The starting design was an 86-residue minibinder, one short strand followed by three helices, modelled against an acyl-CoA thioester hydrolase from Ekhidna.

Target sequence: MKIFENKITVTKDHLDFNDHVNNLVYMQWALDISREHWLSEINEEINEDYFWMVRSHHVEYEKQAFLGDEIIVKTYVEGYRGPFSNRIVKIFKGEELLVQVKTNWCLIDRETQKLKRVPEEIQILFK

Starting design: MKVELFPPFFDVAIQLAFKLKFNPKFLKEIEKIYEKYYPEREKIWEKIDKGDEEEQQKLFKKAMKVNKKIVKEIVEAYEKVKKELQ

Folding the sequences together gives this model.
């Protein structure tokens, strides 16, 4: 299980009218790190052949973040079933878990626009 | 708090919410559209999980058509709220 992470400093652009990070911003952070992790492991051929589409997100909001907070985002692939992948994203301030996102992704063949069973060559890249 | 999101609510709705600075009226309209389509959307995807490959492709096309309808309604809600803010 490969864990990928990045760091974010909270700025004014992340805040809602109540001066805490908007819940939708956490979701954007989850998408961003998922894309970064995917791009970090694949080659150009895989990128030309496939893309992922979100089927669903299940999000649990535990605590809030505020201006100037130093955020660590961590992600890994939990598993694969047919054309589907389950990805976990966890968002921290220090050791505090702020948000957890479980995303079910669908692999799509770019040429046919059809669901594609996740190839073994892709699965091994995220183990 | 636990939340379930799916496209186009996750991508289109979020981008338009940013443009309207998370306007509460727009967010309420998005919630209404979500409740309208959630049962049909869930029924399709439950069948996709249980189907063979041929059934999966057929139902996936159907799911994408539902997404197009949702996108149209989200964009219409955005334009309505944008006009009211002028």
């Amino acid at each position: 299980m490969k864990i990928f992470e990045n760091k974010i400093t909270v700025t004014k652009d992340h805040l809602d009218f109540n001066d805490h990070v908007n819940n939708l911003v956490y979701m954007q952070w989850a998408l961003d790190i998922s894309r970064e992790h995917w791009l970090s492991e694949i080659n150009e051929e895989i990128n030309e052949d496939y893309f992922w589409m979100v089927r669903s997100h299940h999000v649990e909001y535990e605590k809030q973040a505020f201006l100037g907070d130093e955020i660590i985002v961590k992600t890994y692939v939990e598993g694969y079933r047919g054309p589907f992948s389950n990805r976990i994203v966890k968002i921290f301030k220090g050791e505090e878990l702020l948000v957890q996102v479980k995303t079910n992704w669908c692999l799509i063949d770019r040429e046919t626009q059809k669901l594609k069973r996740v190839p073994e060559e892709i699965q091994i890249l995220f183990k | 708090m636990k939340v379930e999101l799916f496209p186009p609510f996750f991508d289109v709705a979020i981008q338009l919410a940013f443009k309207l600075k998370f306007n509460p009226k727009f967010l309420k309209e998005i919630e209404k559209i979500y409740e309208k389509y959630y049962p049909e959307r869930e029924k399709i995807w439950e069948k996709i999980d249980k189907g063979d490959e041929e059934e999966q492709q057929k139902l996936f096309k159907k799911a994408m058509k539902v997404n197009k309808k949702i996108v149209k309604e989200i964009v219409e809600a955005y334009e309505k709220v944008k006009k009211e803010l002028q």

The binder's strand paired with a target strand, through backbone hydrogen bonds from M1, V3 and L5 to target Y61, V59 and H57. Helix 1 and the following loop lay against the target helix bearing L24, M27 and L31. Helices 2 and 3 covered target M53, F84, C106, I108 and L115, and binder D49 formed a salt bridge with target R55. Nothing was measured: all structures and outcomes here came from computational prediction. Each candidate was built on the baseline, the best design up to that point, and compared with it. Mutations always refer to the binder.

The first candidate, P7V with F22Y, was about as likely to bind as the baseline, by the model, and was not kept. V7 gave up the loop proline's contact with target V54, while Y22 stayed beside target N22 and traded L24 for V25. The pose shifted, and binder I14 reached target Q28 as M1 left target Y61, so gains and losses may have cancelled.

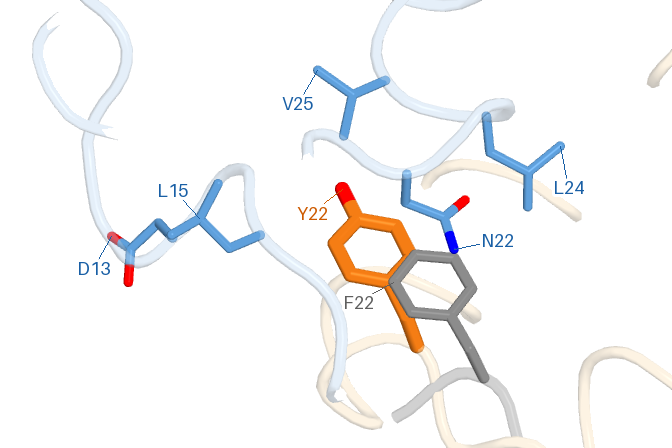
F22Y near target N22, L24 and V25, with the old side chain gray, the new one orange and target residues blue. Each close-up shows one of several predicted models, with close polar atoms joined by dashes; the text follows the consensus of the predictions, so the two can differ.

E4M, F22M and F60L together made binding less likely in the model. The strand pairing slipped, with M4 taking over V3's backbone bond to target V59. M22 only grazed the target, and L60 in helix 3 lost target M53, though it reached K114. Replacing two aromatic rings plausibly thinned the packing, but no mutation was tested alone.

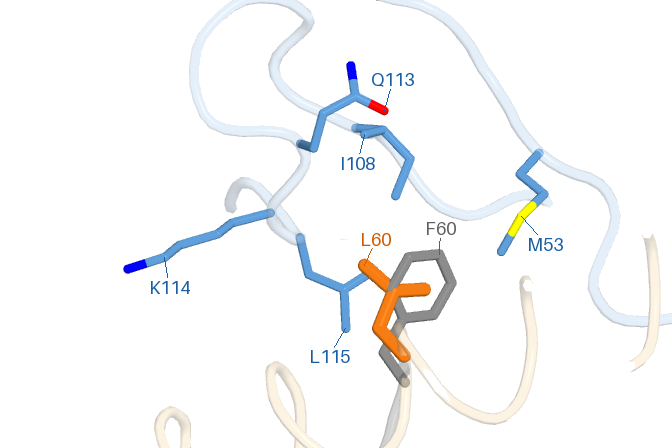
F60L among target M53, I108, K114 and L115.

With F10N, F22Y and Q57L, the predicted chance of binding fell. The small, polar N10 kept none of the phenylalanine's contacts with target M27, L31 and H57, and L57 lost the glutamine's hydrogen bond to the backbone of target L115. Y22 sat as it had in the earlier, neutral candidate, which casts suspicion on the other two mutations.

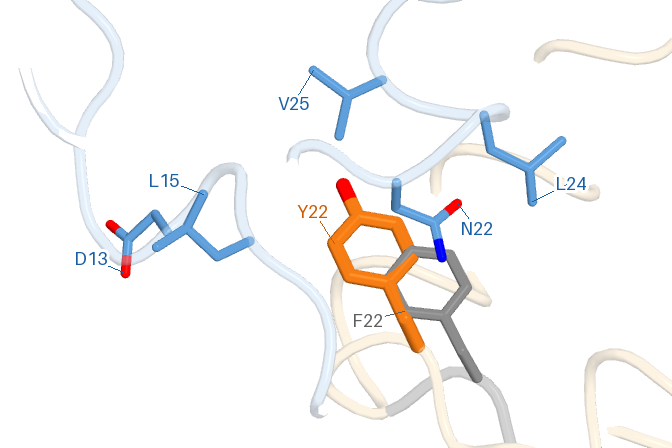
F22Y beside target N22, L24 and V25.

M1V, L5Q and R41Q left the modelled prospects essentially unchanged, and the baseline stayed. V1 moved to target E62, Q5 exchanged a backbone bond to target H57 for a hydrogen bond to H58, and Q41 in helix 2 let go of target R55. Binder K2 and E4 took up the backbone pairing with target Y61 and V59, suggesting that the strand could slide by one residue.

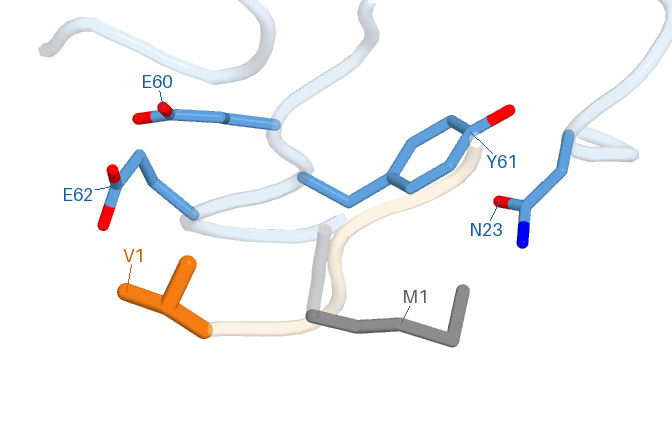
M1V near target E60, Y61 and E62.

The candidate carrying E4K, D11E and W45F was more likely to bind, by the model, and became the baseline. In helix 1, D11 had made no lasting contact. E11, one carbon longer, formed a salt bridge with target R35, hydrogen-bonded to Q28 and rested against L31, despite the nearby negative charge of D32. F45 in helix 2 kept target R55, F84 and C106 but lost M53, and K4 left target H58. The pose shifted too, so E11's new bonds are an appealing explanation but an unproven one.

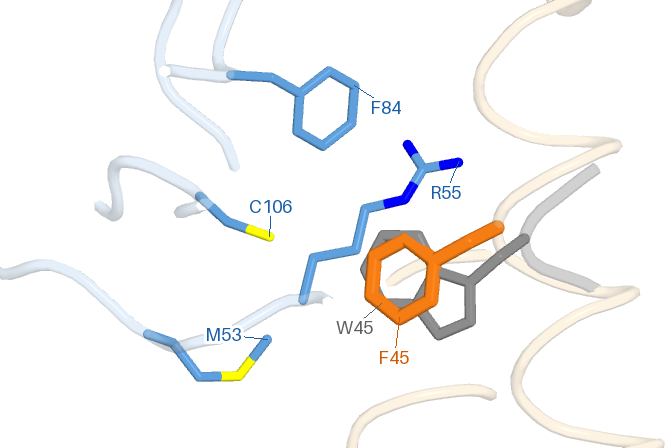
W45F with target M53, R55, F84 and C106.

I14E with F60Y was far less likely to bind in the model. E14 bonded to the backbone of target Q28, but lost L24 and placed a charge against the nonpolar M27, while binder E11 lost its own bond to Q28. Y60 kept the same partners, target M53, I108 and L115, yet brought a hydroxyl to them. Both mutations probably put polar groups where water was hard to reach.

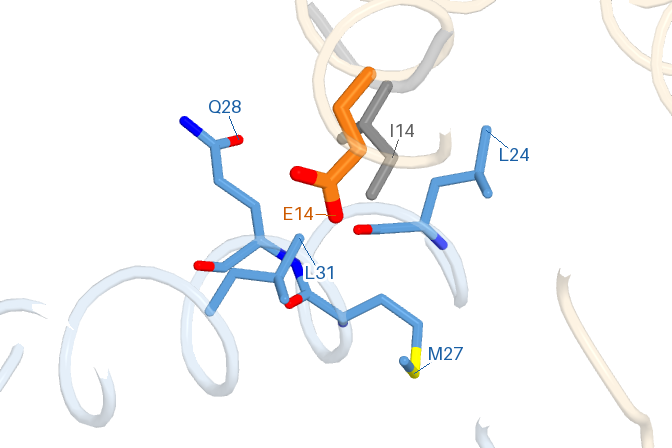
I14E against target L24, M27, Q28 and L31.

P8S and I48A also cut the predicted likelihood of binding sharply. S8, at the start of helix 1, settled against target V54, but A48 in helix 2 no longer reached target F84 as the isoleucine had. The pose moved, breaking the bonds from binder M1 to target Y61 and from binder E11 to target Q28. Lost hydrophobic bulk and the loss of a rigid proline may both have mattered.

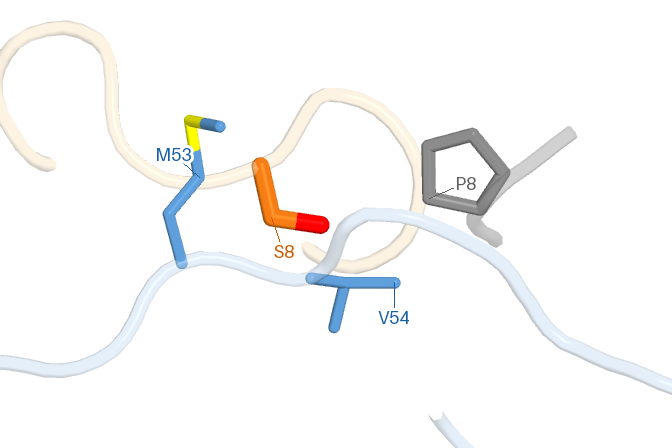
P8S near target M53 and V54, with the old binder laid onto the new pose.

The model rated L5V with F9G less likely to bind. F9 in helix 1 had lain against target L24, M27 and H57, and glycine, which has no side chain and tends to weaken helices, preserved none of this. V5 moved from target H57 and V59 to H58 as the strand pairing slipped.

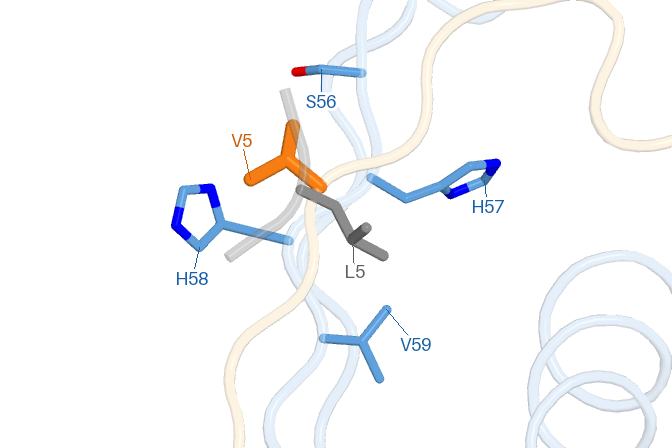
L5V along target S56, H57, H58 and V59.

Combining I14L, F45Y and F60W made binding much less likely, by the model. L14 lost target M27, and Y45 retained target R55 but not F84 or C106. The bulkier W60 now reached target C106 and may have crowded that patch. Although the mutations looked conservative, binder E11 also lost its hold on target Q28 and L31.

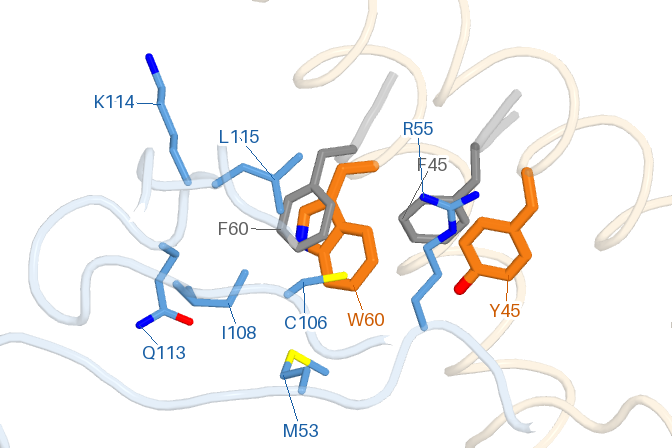
F60W and F45Y around target M53, R55, C106, I108 and L115.

For E11K with F45Q, the computed chance of binding dropped steeply. K11 lost all of the glutamate's contacts, as might be expected of a positive charge near target R35. Q45 made hydrogen bonds to target R55 and S56 but abandoned F84 and C106, and those bonds apparently did not make up for the losses.

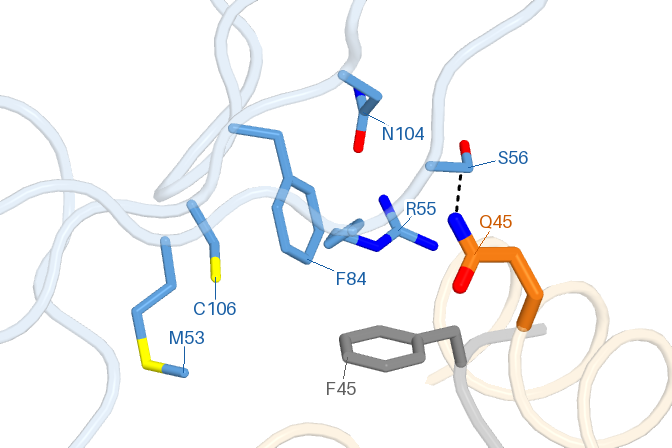
F45Q near target R55, S56, F84 and C106.

P7G with F18M raised the modelled likelihood of binding, and both were carried forward. G7 only brushed target R55, S56 and H57, while M18 in helix 1 gave up a faint contact with target D13. Binder F22 gained target D16. Glycine may have relaxed the turn between strand and helix, but the contacts explain little of the gain.

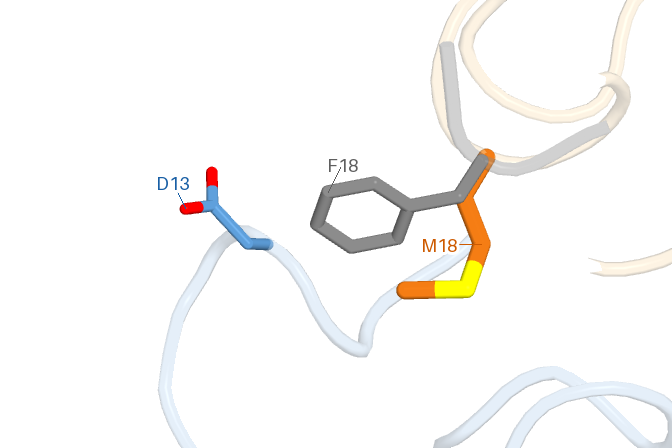
F18M near target D13.

R41W and M64L produced a design more likely to bind, by the model, which became the new baseline. W41 kept the hydrogen bond to the backbone of target R55, lost the one to V54, and laid its ring on M53, from which L64 in helix 3 largely withdrew. A broad aromatic face may cover that methionine better than arginine did. Elsewhere, binder G7 gained a backbone bond to target R55 and binder L5 reached target M27, while F9 left target L24 and M27.

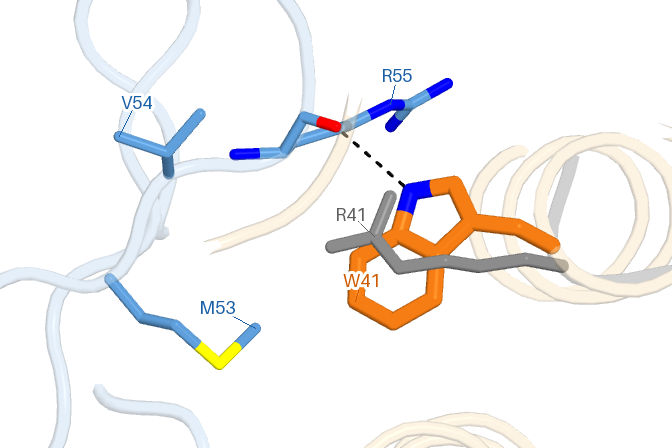
R41W beside target M53, V54 and R55.

Binding became less likely in the model with P8A and N67E. A8 kept the contact with target M53 and even added a backbone bond to V54, and position 67 in helix 3 stayed clear of the target. The contacts do not account for the decline.

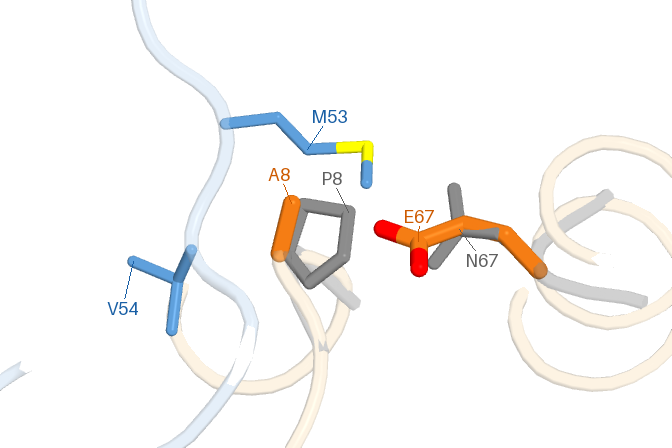
P8A and N67E, with target M53 and V54.

F6T with E11R lowered the predicted odds of binding. Position 6 in the strand skimmed the target with either residue. R11 found a salt bridge with target D32 and a bond to the backbone of L31, but lost Q28 and R35. Together with the lysine result, this suggests that the site suits glutamate better than a positive residue.

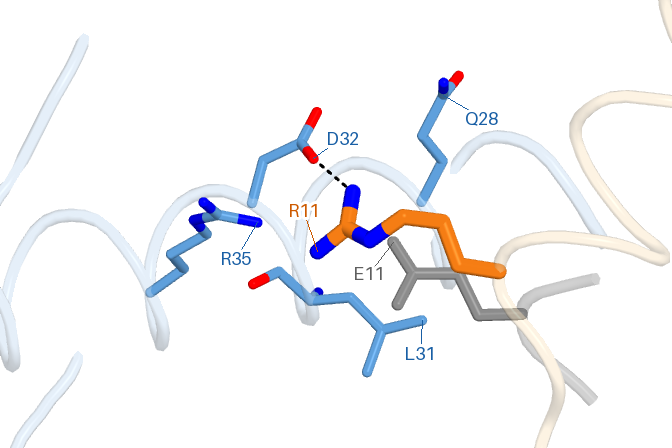
E11R facing target Q28, L31, D32 and R35.

F6P paired with N67E was likewise less likely to bind, by the model. P6 and E67 made only glancing contact, and binder K4 lost target H58. Proline may suit the strand poorly, but N67E was shared with an earlier unfavorable candidate, so the cause remained open.

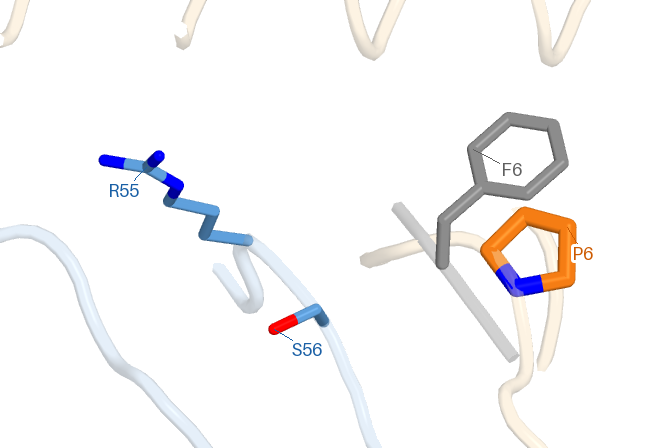
F6P next to target R55 and S56.

Q15K and E31K reduced the modelled chance of binding. K15 in helix 1 just reached target Q28, as the glutamine had, and position 31 in helix 2 remained away from the target. However, binder E11 lost target Q28 and binder F22 lost target L15, so the added positive charge may have acted indirectly.

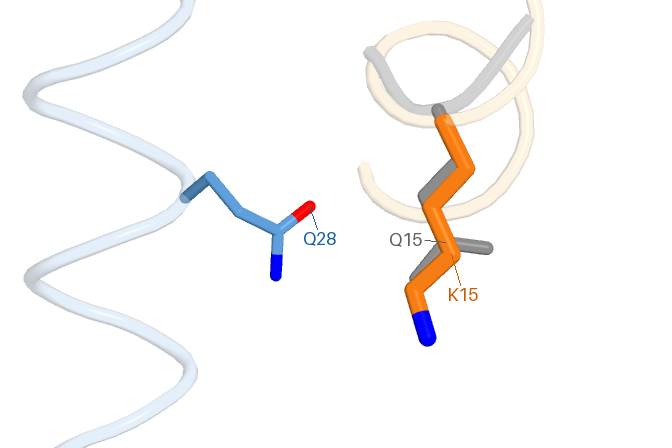
Q15K near target Q28.

The best design overall carried E4K, P7G, D11E, F18M, R41W, W45F and M64L. By the model it was far more likely to bind than the start, and its interface was predicted with confidence.

Final design: MKVKLFGPFFEVAIQLAMKLKFNPKFLKEIEKIYEKYYPEWEKIFEKIDKGDEEEQQKLFKKALKVNKKIVKEIVEAYEKVKKELQ

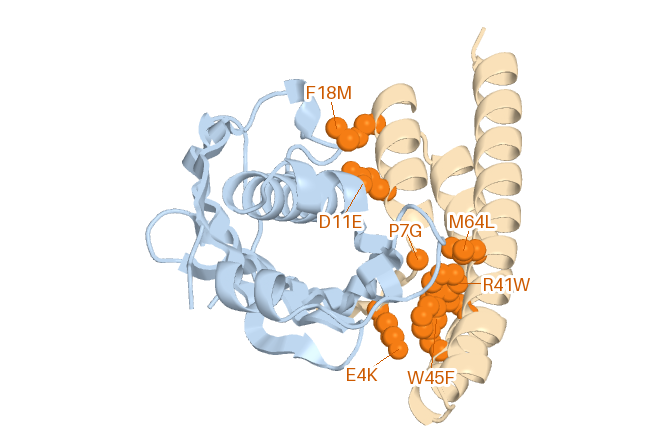
The final complex, with the target pale blue, the binder pale orange and side chains that differ from the start as orange spheres.

Since mutations came in groups, the lessons for single positions are inferences. The predictions favor a binder strand whose positions 1, 3 and 5 pair by backbone with target Y61, V59 and H57, followed by a glycine at 7 bonding to target R55 and a proline at 8. They favor hydrophobic F10 and I14 over target L24 and M27, F22 near target N22 and V25, and a glutamate at 11 that reaches target Q28 and R35.

On the other side of the interface, they favor aromatic rings: W41 on target M53, F45 on target F84 and C106, and F60 on target M53, I108 and L115. Binder D49 and Q57 add polar anchors to target R55 and the L115 backbone. The changes to avoid, by the model, are a positive charge at 11, polar residues at 10, 14 or 45, loss of bulk at 48, and replacement of F60, even by another aromatic residue.